# Editing a minibinder against a DUF3606 domain-containing protein

Target, a DUF3606 domain-containing protein from Xanthomonadales: MNERRTVVSPLRMPAQSTDRIDLSSHWELTYWATQWGVSPEQIVRAVASVGTNLRLVRRECAAVRSLRV

Starting binder, 94 residues: SEEEEGVAAVKMDANLSPAEMDETVSNFGANLAAARDTLRRHPDSPMLRAIVKVVVRGQIRRMERIRRRHPGLAAARPAFARLLDGFKETLALL

The two are predicted to dock like this:
């Protein structure tokens, strides 16, 4: 099991203190895109739909993925 | 794509209680602040400028949809119109 804090950084920042996604942070976009199985561009489109609230962005990304056949 | 709203967002916005509208308005406030902060902190980034433009356009579309579906709840909250104007002002700078 490799739960290393170095997924992108030594801190587990996104899991601890982040209620909002920062689109100016490339590593944060990459981190969440990897975690949710989407592209960073899909995250930008989700933010355009629901704003920067992380929970809402995740829900939007999940809804878009579910449209795939 | 740019005209089509998000799937989950459309469902969330369809049935907003007064309390959910208050939370939604608070989120619009945070979203506008985040957009402006990004532009302020990264004035020389064409990429971030383009990203913020996409986001601000999306927020305006969502706010206008919510106002159409819940005109009473939106009208009862002066912050709603103020935030919508704020997004439009921000878009005009992009």
């Amino acid at each position: 099991m490799n739960e290393r804090r170095t997924v992108v950084s030594p801190l587990r920042m996104p899991a601890q203190s982040t209620d909002r996604i920062d689109l100016s942070s490339h590593w944060e976009l990459t981190y969440w895109a990897t975690q949710w199985g989407v592209s960073p561009e899909q995250i930008v489109r989700a933010v355009a739909s629901v704003g920067t609230n992380l929970r809402l962005v995740r829900r939007e990304c999940a809804a878009v993925r579910s449209l795939r056949v | 794509s740019e005209e089509e709203e998000g799937v989950a967002a459309v469902k969330m916005d369809a049935n907003l209680s007064p309390a959910e509208m208050d939370e939604t308005v608070s989120n619009f406030g945070a979203n506008l602040a985040a957009a402006r902060d990004t532009l302020r902190r990264h004035p020389d980034s064409p990429m971030l400028r383009a990203i913020v433009k996409v986001v601000v356009r999306g927020q305006i579309r969502r706010m206008e949809r919510i106002r159409r579906r819940h005109p009473g709840l939106a009208a009862a909250r002066p912050a709603f119109a103020r935030l919508l104007d704020g997004f439009k002002e921000t878009l005009a700078l992009l």

The site has three parts. Binder helix 2 faces a polar patch around target R20 and T52. Helix 3 lies against the nonpolar target residues L23, V44, V47 and A48. The binder's opening loop and helix 1 meet target L56, R59 and E60.

Every structure and every verdict on binding here is computed, not measured. Each step edits the best design so far, called the parent. Residues belong to the binder unless marked as the target's.

## Step 1: N27D

Does N27D strengthen binding to the target?

Result: Yes, it strengthens predicted binding, and the variant becomes the parent. On helix 2, N27 hydrogen-bonds to target R20. Aspartate is about the same size but negatively charged, and it turns that contact into a salt bridge, the likely source of the gain.

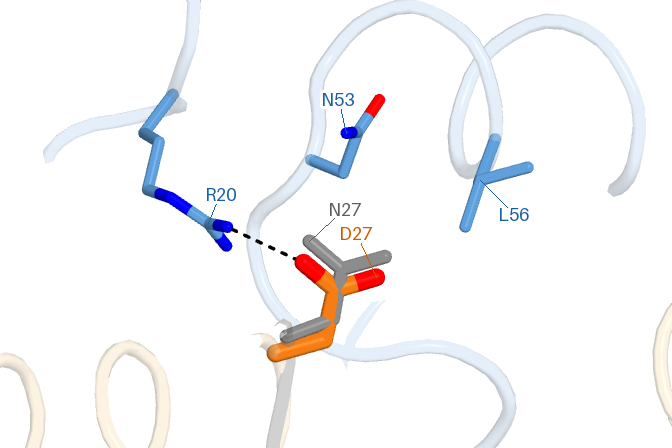
N27D beside target R20, N53 and L56, with the old side chain gray, the new one orange and target residues blue. Here and below, any dashes link polar atoms that lie close in one sampled model; only those that persist from model to model count as bonds in the text.

## Step 2: E4K, A34V and V55S

True or false: relative to the parent, E4K, A34V and V55S together would favor binding.

Result: False; they are predicted to disfavor it strongly, and the parent stays. On helix 3, V55 rests against target L23, V47 and A48, while serine only grazes the last two. A polar group on this nonpolar patch may outweigh V34's closer contact with target T52, though no edit is isolated. Loop position 4 has no lasting contact either way.

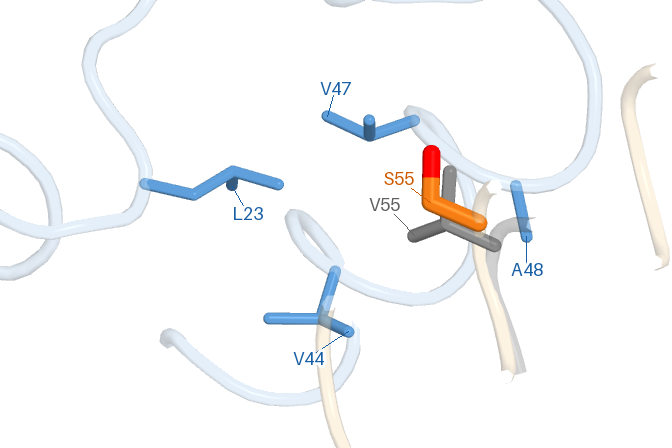
V55S beside target L23, V44, V47 and A48.

## Step 3: A30H

Is binding enhanced by A30H?

Result: No, predicted binding is essentially unaltered, and the edit is dropped. Alanine and histidine at this helix 2 position both lie against target R20, so the ring finds no new partner.

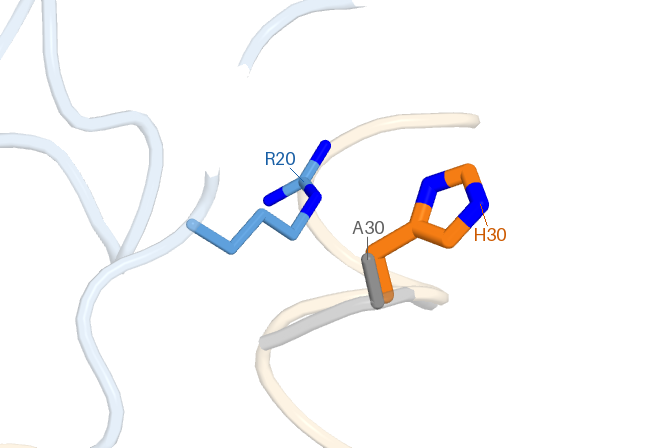
A30H beside target R20.

## Step 4: A8E, T38F and R62E

Is the variant with A8E, T38F and R62E a tighter or a looser binder than the parent?

Result: Far looser in the prediction, so it is discarded. In the parent, A8 contacts target R59 and E60, T38 touches target S24, and R62 hydrogen-bonds to the backbone of target V50. The variant cannot be placed reliably, so explanations are tentative: E8 may repel target E60, F38 may crowd its neighbors, and E62 cannot donate arginine's hydrogen bond.

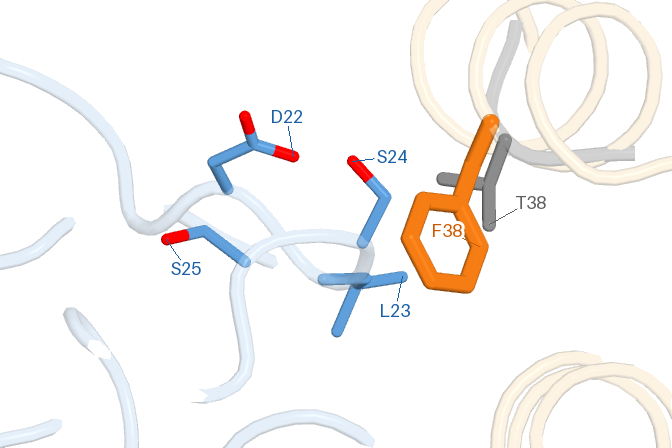
T38F overlaid on the parent's pose, near target D22, L23, S24 and S25.

## Step 5: E2L and N31D

Is complex formation favored or disfavored by E2L with N31D?

Result: Favored, as modelled, and both edits carry forward. On helix 2, D31 keeps asparagine's contacts with target G51 and T52 and converts its hydrogen bond with target R20 into a salt bridge. D27 also gains a hydrogen bond to target N53, although H42 and V55 lose some packing. Loop position 2 has no stable contact before or after, so the new charge is the likelier cause.

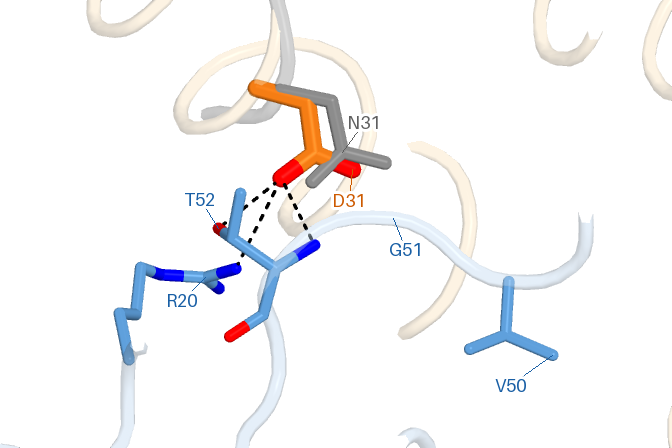
N31D beside target R20, V50, G51 and T52.

## Step 6: E4R, A8P and I51A

Do E4R, A8P and I51A strengthen binding?

Result: No, predicted binding gets much weaker, and the parent stays. Residues 7 to 9 lose their backbone hydrogen bonds to target E60, plausibly because proline lacks a backbone NH and restricts the loop's shape. On helix 3, alanine gives up most of I51's packing with target L23 and V44. Position 4 loses only a faint touch on target S49. The edits' shares cannot be separated.

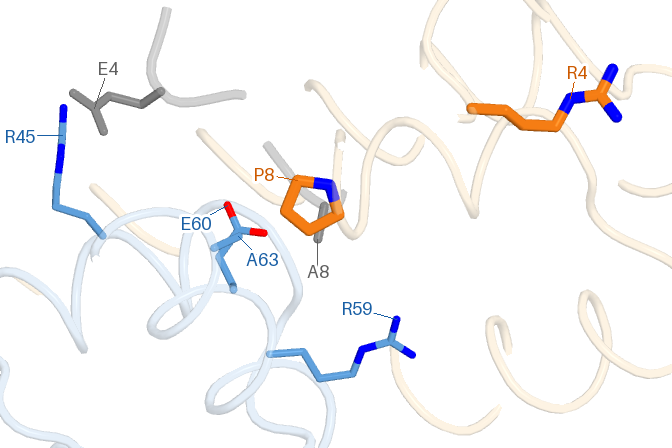
A8P and E4R with target R45, R59, E60 and A63.

## Step 7: Q59A

True or false: Q59A would favor binding.

Result: False; it is predicted to disfavor binding strongly, so Q59 stays. This helix 3 glutamine only brushes target residues V47 to G51, which hardly explains so large a loss. With alanine, however, the binder shifts and V7 loses its contacts with target E60, A63 and L67. Glutamine may therefore help set how the whole binder sits.

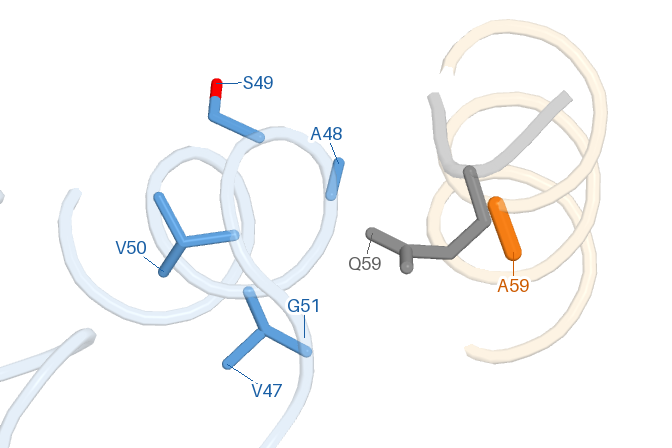
Q59A beside target V47, A48, S49, V50 and G51.

## Step 8: R41L and L48T

Is binding enhanced by R41L with L48T?

Result: No, modelled binding is diminished, and neither edit is kept. On helix 2, R41 forms a salt bridge with target D22 and a hydrogen bond with target S24; leucine's side chain can make neither. On helix 3, L48T trades packing against target S24 for a glancing contact with target H26. Either loss could contribute.

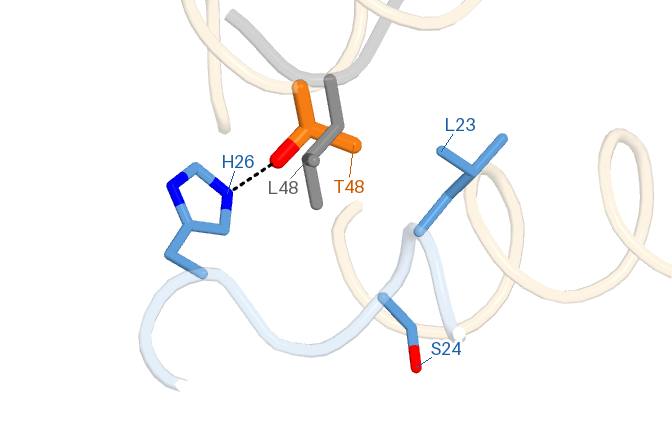
L48T beside target L23, S24 and H26.

## Step 9: D27Q

Relative to the parent, is the D27Q variant a tighter or a looser binder?

Result: Looser, by prediction, so D27 stays. Neutral glutamine still hydrogen-bonds to target R20 but loses the salt bridge and the bond to target N53. Aspartate has now outperformed both amides here, suggesting that its charge matters.

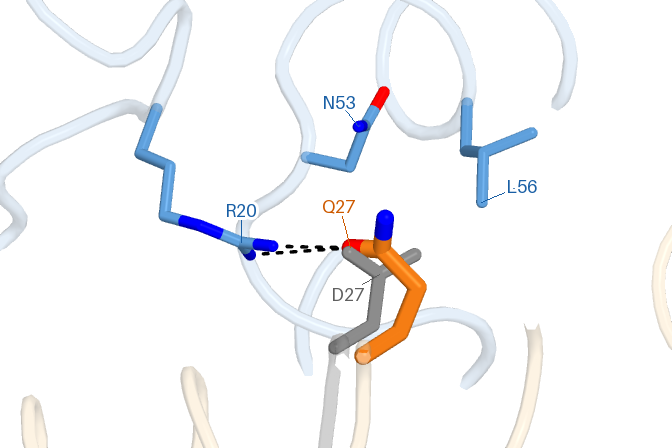
D27Q beside target R20, N53 and L56.

## Step 10: M12L

Is complex formation favored or disfavored by M12L?

Result: Neither; predicted formation is about the same, and the parent stays. On helix 1, methionine and leucine both sit against target L56, and their similar nonpolar bulk seems to serve equally. Elsewhere, R41 loses its hydrogen bond to target S24 without evident cost.

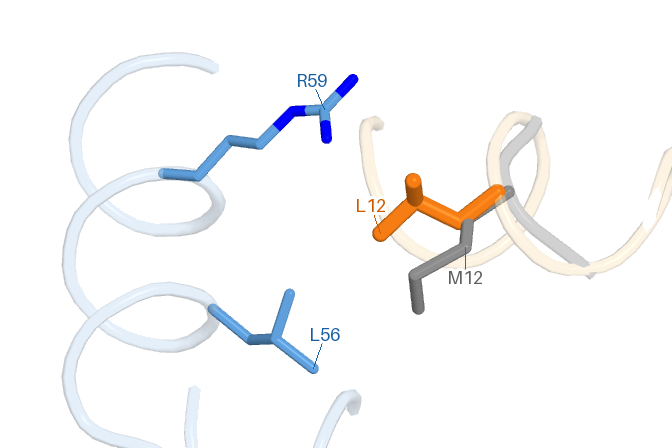
M12L beside target L56 and R59.

## Step 11: A30H

Does A30H strengthen binding now that the parent carries L2 and D31?

Result: No, computed binding stays about the same, and the edit is set aside. Histidine again lies against target R20, as alanine does. D27's hydrogen bond to target N53 disappears, hinting that this bond matters less than its salt bridge.

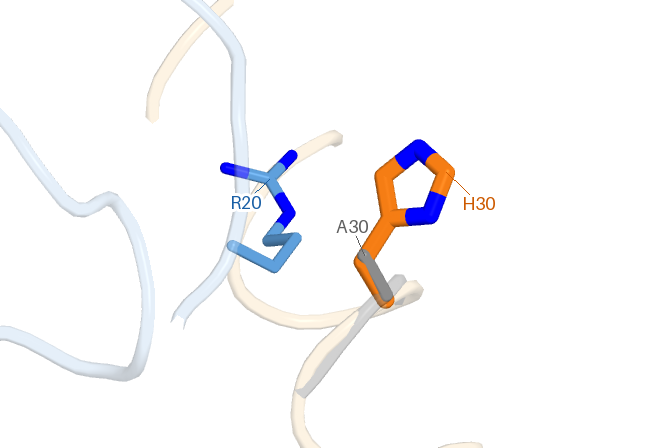
A30H next to target R20.

## Step 12: E4F and R62S

True or false: E4F with R62S would favor binding.

Result: False; predicted binding is much weaker, and both edits are dropped. On helix 3, serine bonds to the backbone of target S49, whereas arginine reaches that of target V50. F4 finds no lasting partner. K11 now contacts target V50, while A8 and A9 lose contacts with target E60 and M12 leaves target L56. This rearrangement may explain the loss, but either edit could cause it.

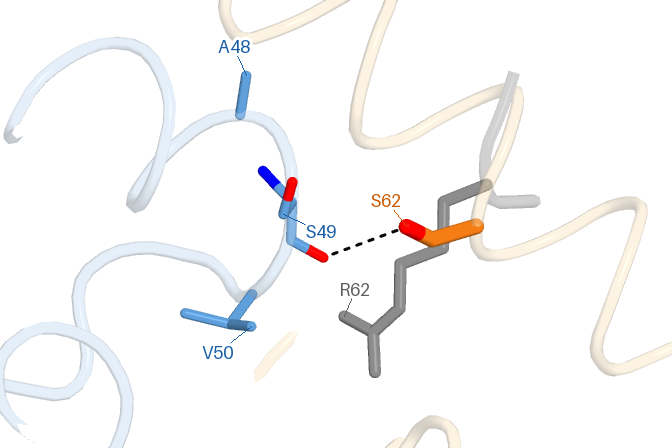
R62S beside target A48, S49 and V50.

## Step 13: D31I, L48F and R62K

Is binding enhanced by D31I, L48F and R62K?

Result: No, it is predicted to be greatly diminished, and the parent stays. No trustworthy placement emerges, leaving only the old contacts to reason from. Isoleucine cannot reproduce D31's polar bonds to target R20 and T52. Phenylalanine may fit poorly at target S24, and lysine keeps arginine's charge but has less reach toward target V50.

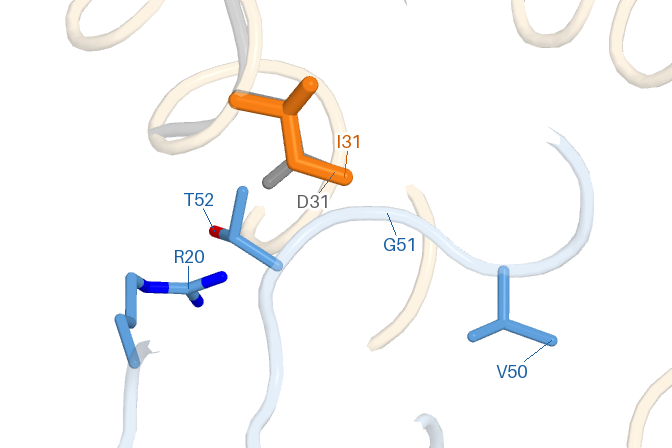
D31I overlaid on the parent's pose, near target R20, V50, G51 and T52.

## Step 14: E4R, D27Y and R62H

Is the variant with E4R, D27Y and R62H a tighter or a looser binder?

Result: Much looser, as computed, and it is discarded. Its position on the target is uncertain. Tyrosine removes a charge that pairs with target R20, and histidine may be too short to reach target V50. E4 only skims target S49 in the parent, but no single edit can be blamed or cleared.

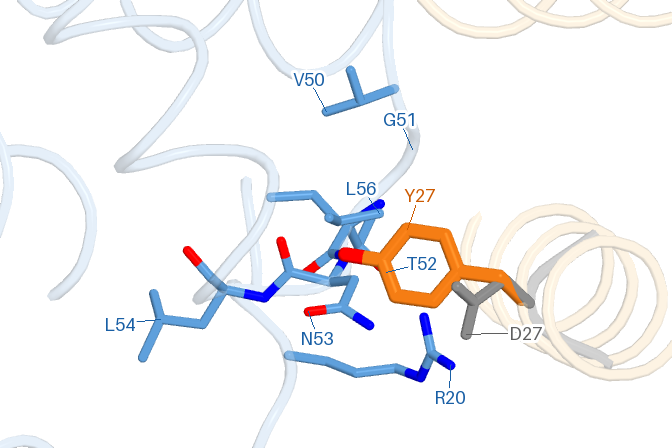
D27Y overlaid on the parent's pose, near target residues including R20, T52 and N53.

## Step 15: A30H, A34W and V54F

Is complex formation favored or disfavored by A30H, A34W and V54F?

Result: Favored in the prediction, and all three edits enter the parent. On helix 2, A34 has no stable contact, whereas tryptophan covers target D22, L23 and T52 and hydrogen-bonds to that aspartate. On helix 3, V54 scarcely reaches the target, while phenylalanine settles against target V44, R45 and A48; I51 loses its own contact with target V44. H30 stays against target R20. Since A30H alone made little difference earlier, the added surface of W34, F54 or both probably supplies the gain.

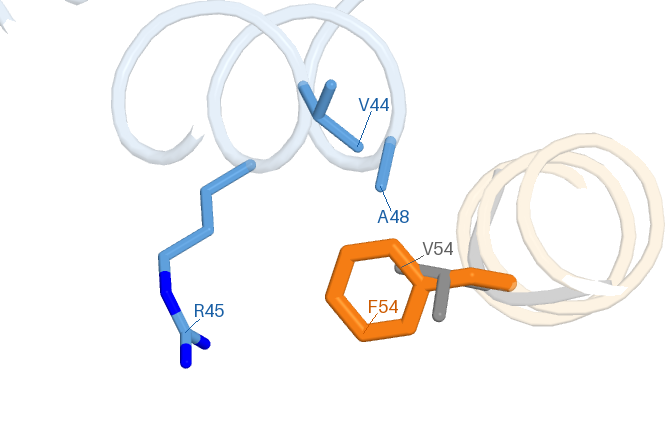
V54F beside target V44, R45 and A48.

## Step 16: H30Q, G58W and R62F

Do H30Q, G58W and R62F strengthen binding?

Result: No, predicted binding gets far weaker, and the parent stays. The modelled complex is too uncertain to show new contacts. On helix 3, G58 sits near target A48, where tryptophan may lack room, and phenylalanine cannot make R62's hydrogen bond to target V50. The effect of replacing H30 beside target R20 is unknown.

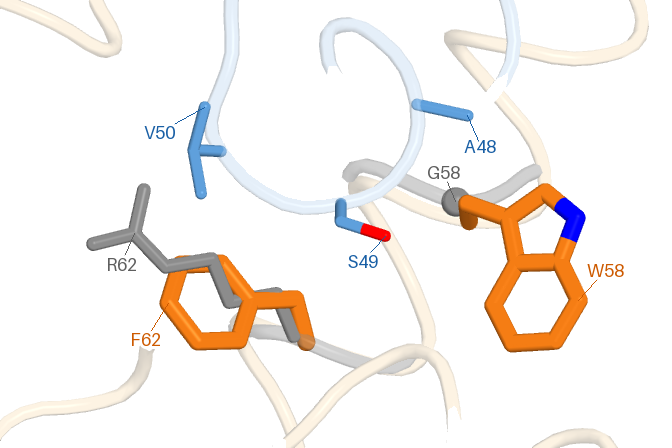
R62F and G58W overlaid on the parent's pose, near target A48, S49 and V50.

## Step 17: M12L

True or false: in the current parent, M12L would favor binding.

Result: False; predicted binding is essentially unaffected, and M12 stays. Methionine's packing against target L56 gives way to light contact with target L56 and R59, suggesting some tolerance in the fit here.

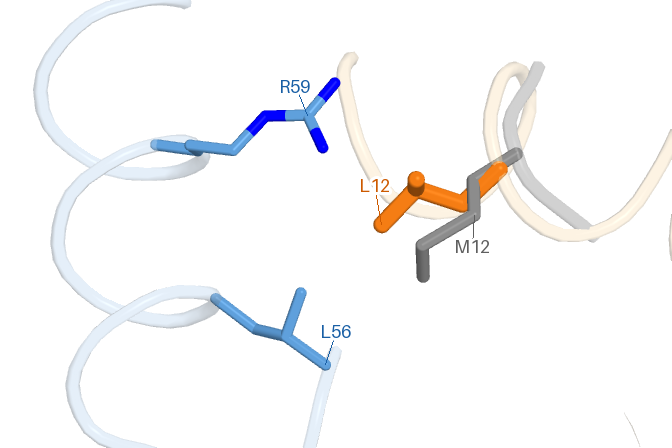
M12L next to target L56 and R59.

## What this target wants from a binder

The best design carries E2L, N27D, A30H, N31D, A34W and V54F. It is predicted to bind far better than the start, with a confidently modelled interface.

Final sequence: SLEEEGVAAVKMDANLSPAEMDETVSDFGHDLAWARDTLRRHPDSPMLRAIVKFVVRGQIRRMERIRRRHPGLAAARPAFARLLDGFKETLALL

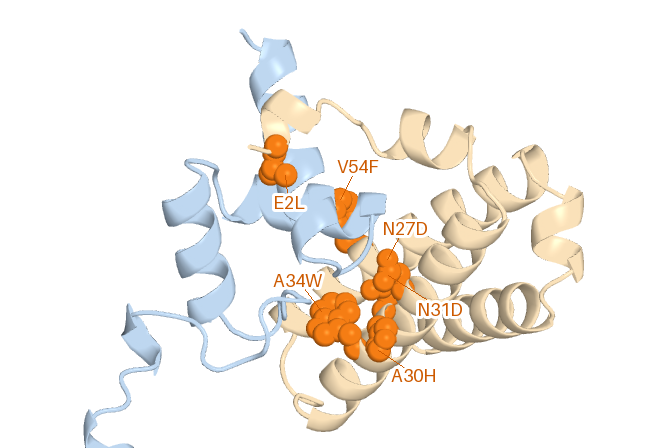
The final complex, with the target pale blue, the binder pale orange and side chains that differ from the start as orange spheres.

On helix 2, the predictions favor aspartates at 27 and 31. In the final model, D27 forms the salt bridge with target R20, while D31 hydrogen-bonds to target T52. Position 27 has the cleaner evidence, because its edits include single changes.

They also favor large aromatic side chains at 34 and 54, tested only together, against target D22 and L23 and the target helix around V44. Nonpolar L48, I51 and V55 complete that packing. Q59 and R62 bond to the target backbone at A48 and V50 and are worth keeping: Q59A alone is very costly, and every variant replacing R62 fares far worse, though each carries other edits.

Near the binder's N terminus, L2 ends up against target R58 and A62, the A9 backbone bonds to target E60, and position 12 accepts methionine or leucine. The predictions argue against losing the charge at 27. More tentatively, from combined edits, they argue against removing the charge at 31 or 41, placing proline or glutamate at 8, shrinking the nonpolar residues of helix 3, or adding bulk at 38 or 58.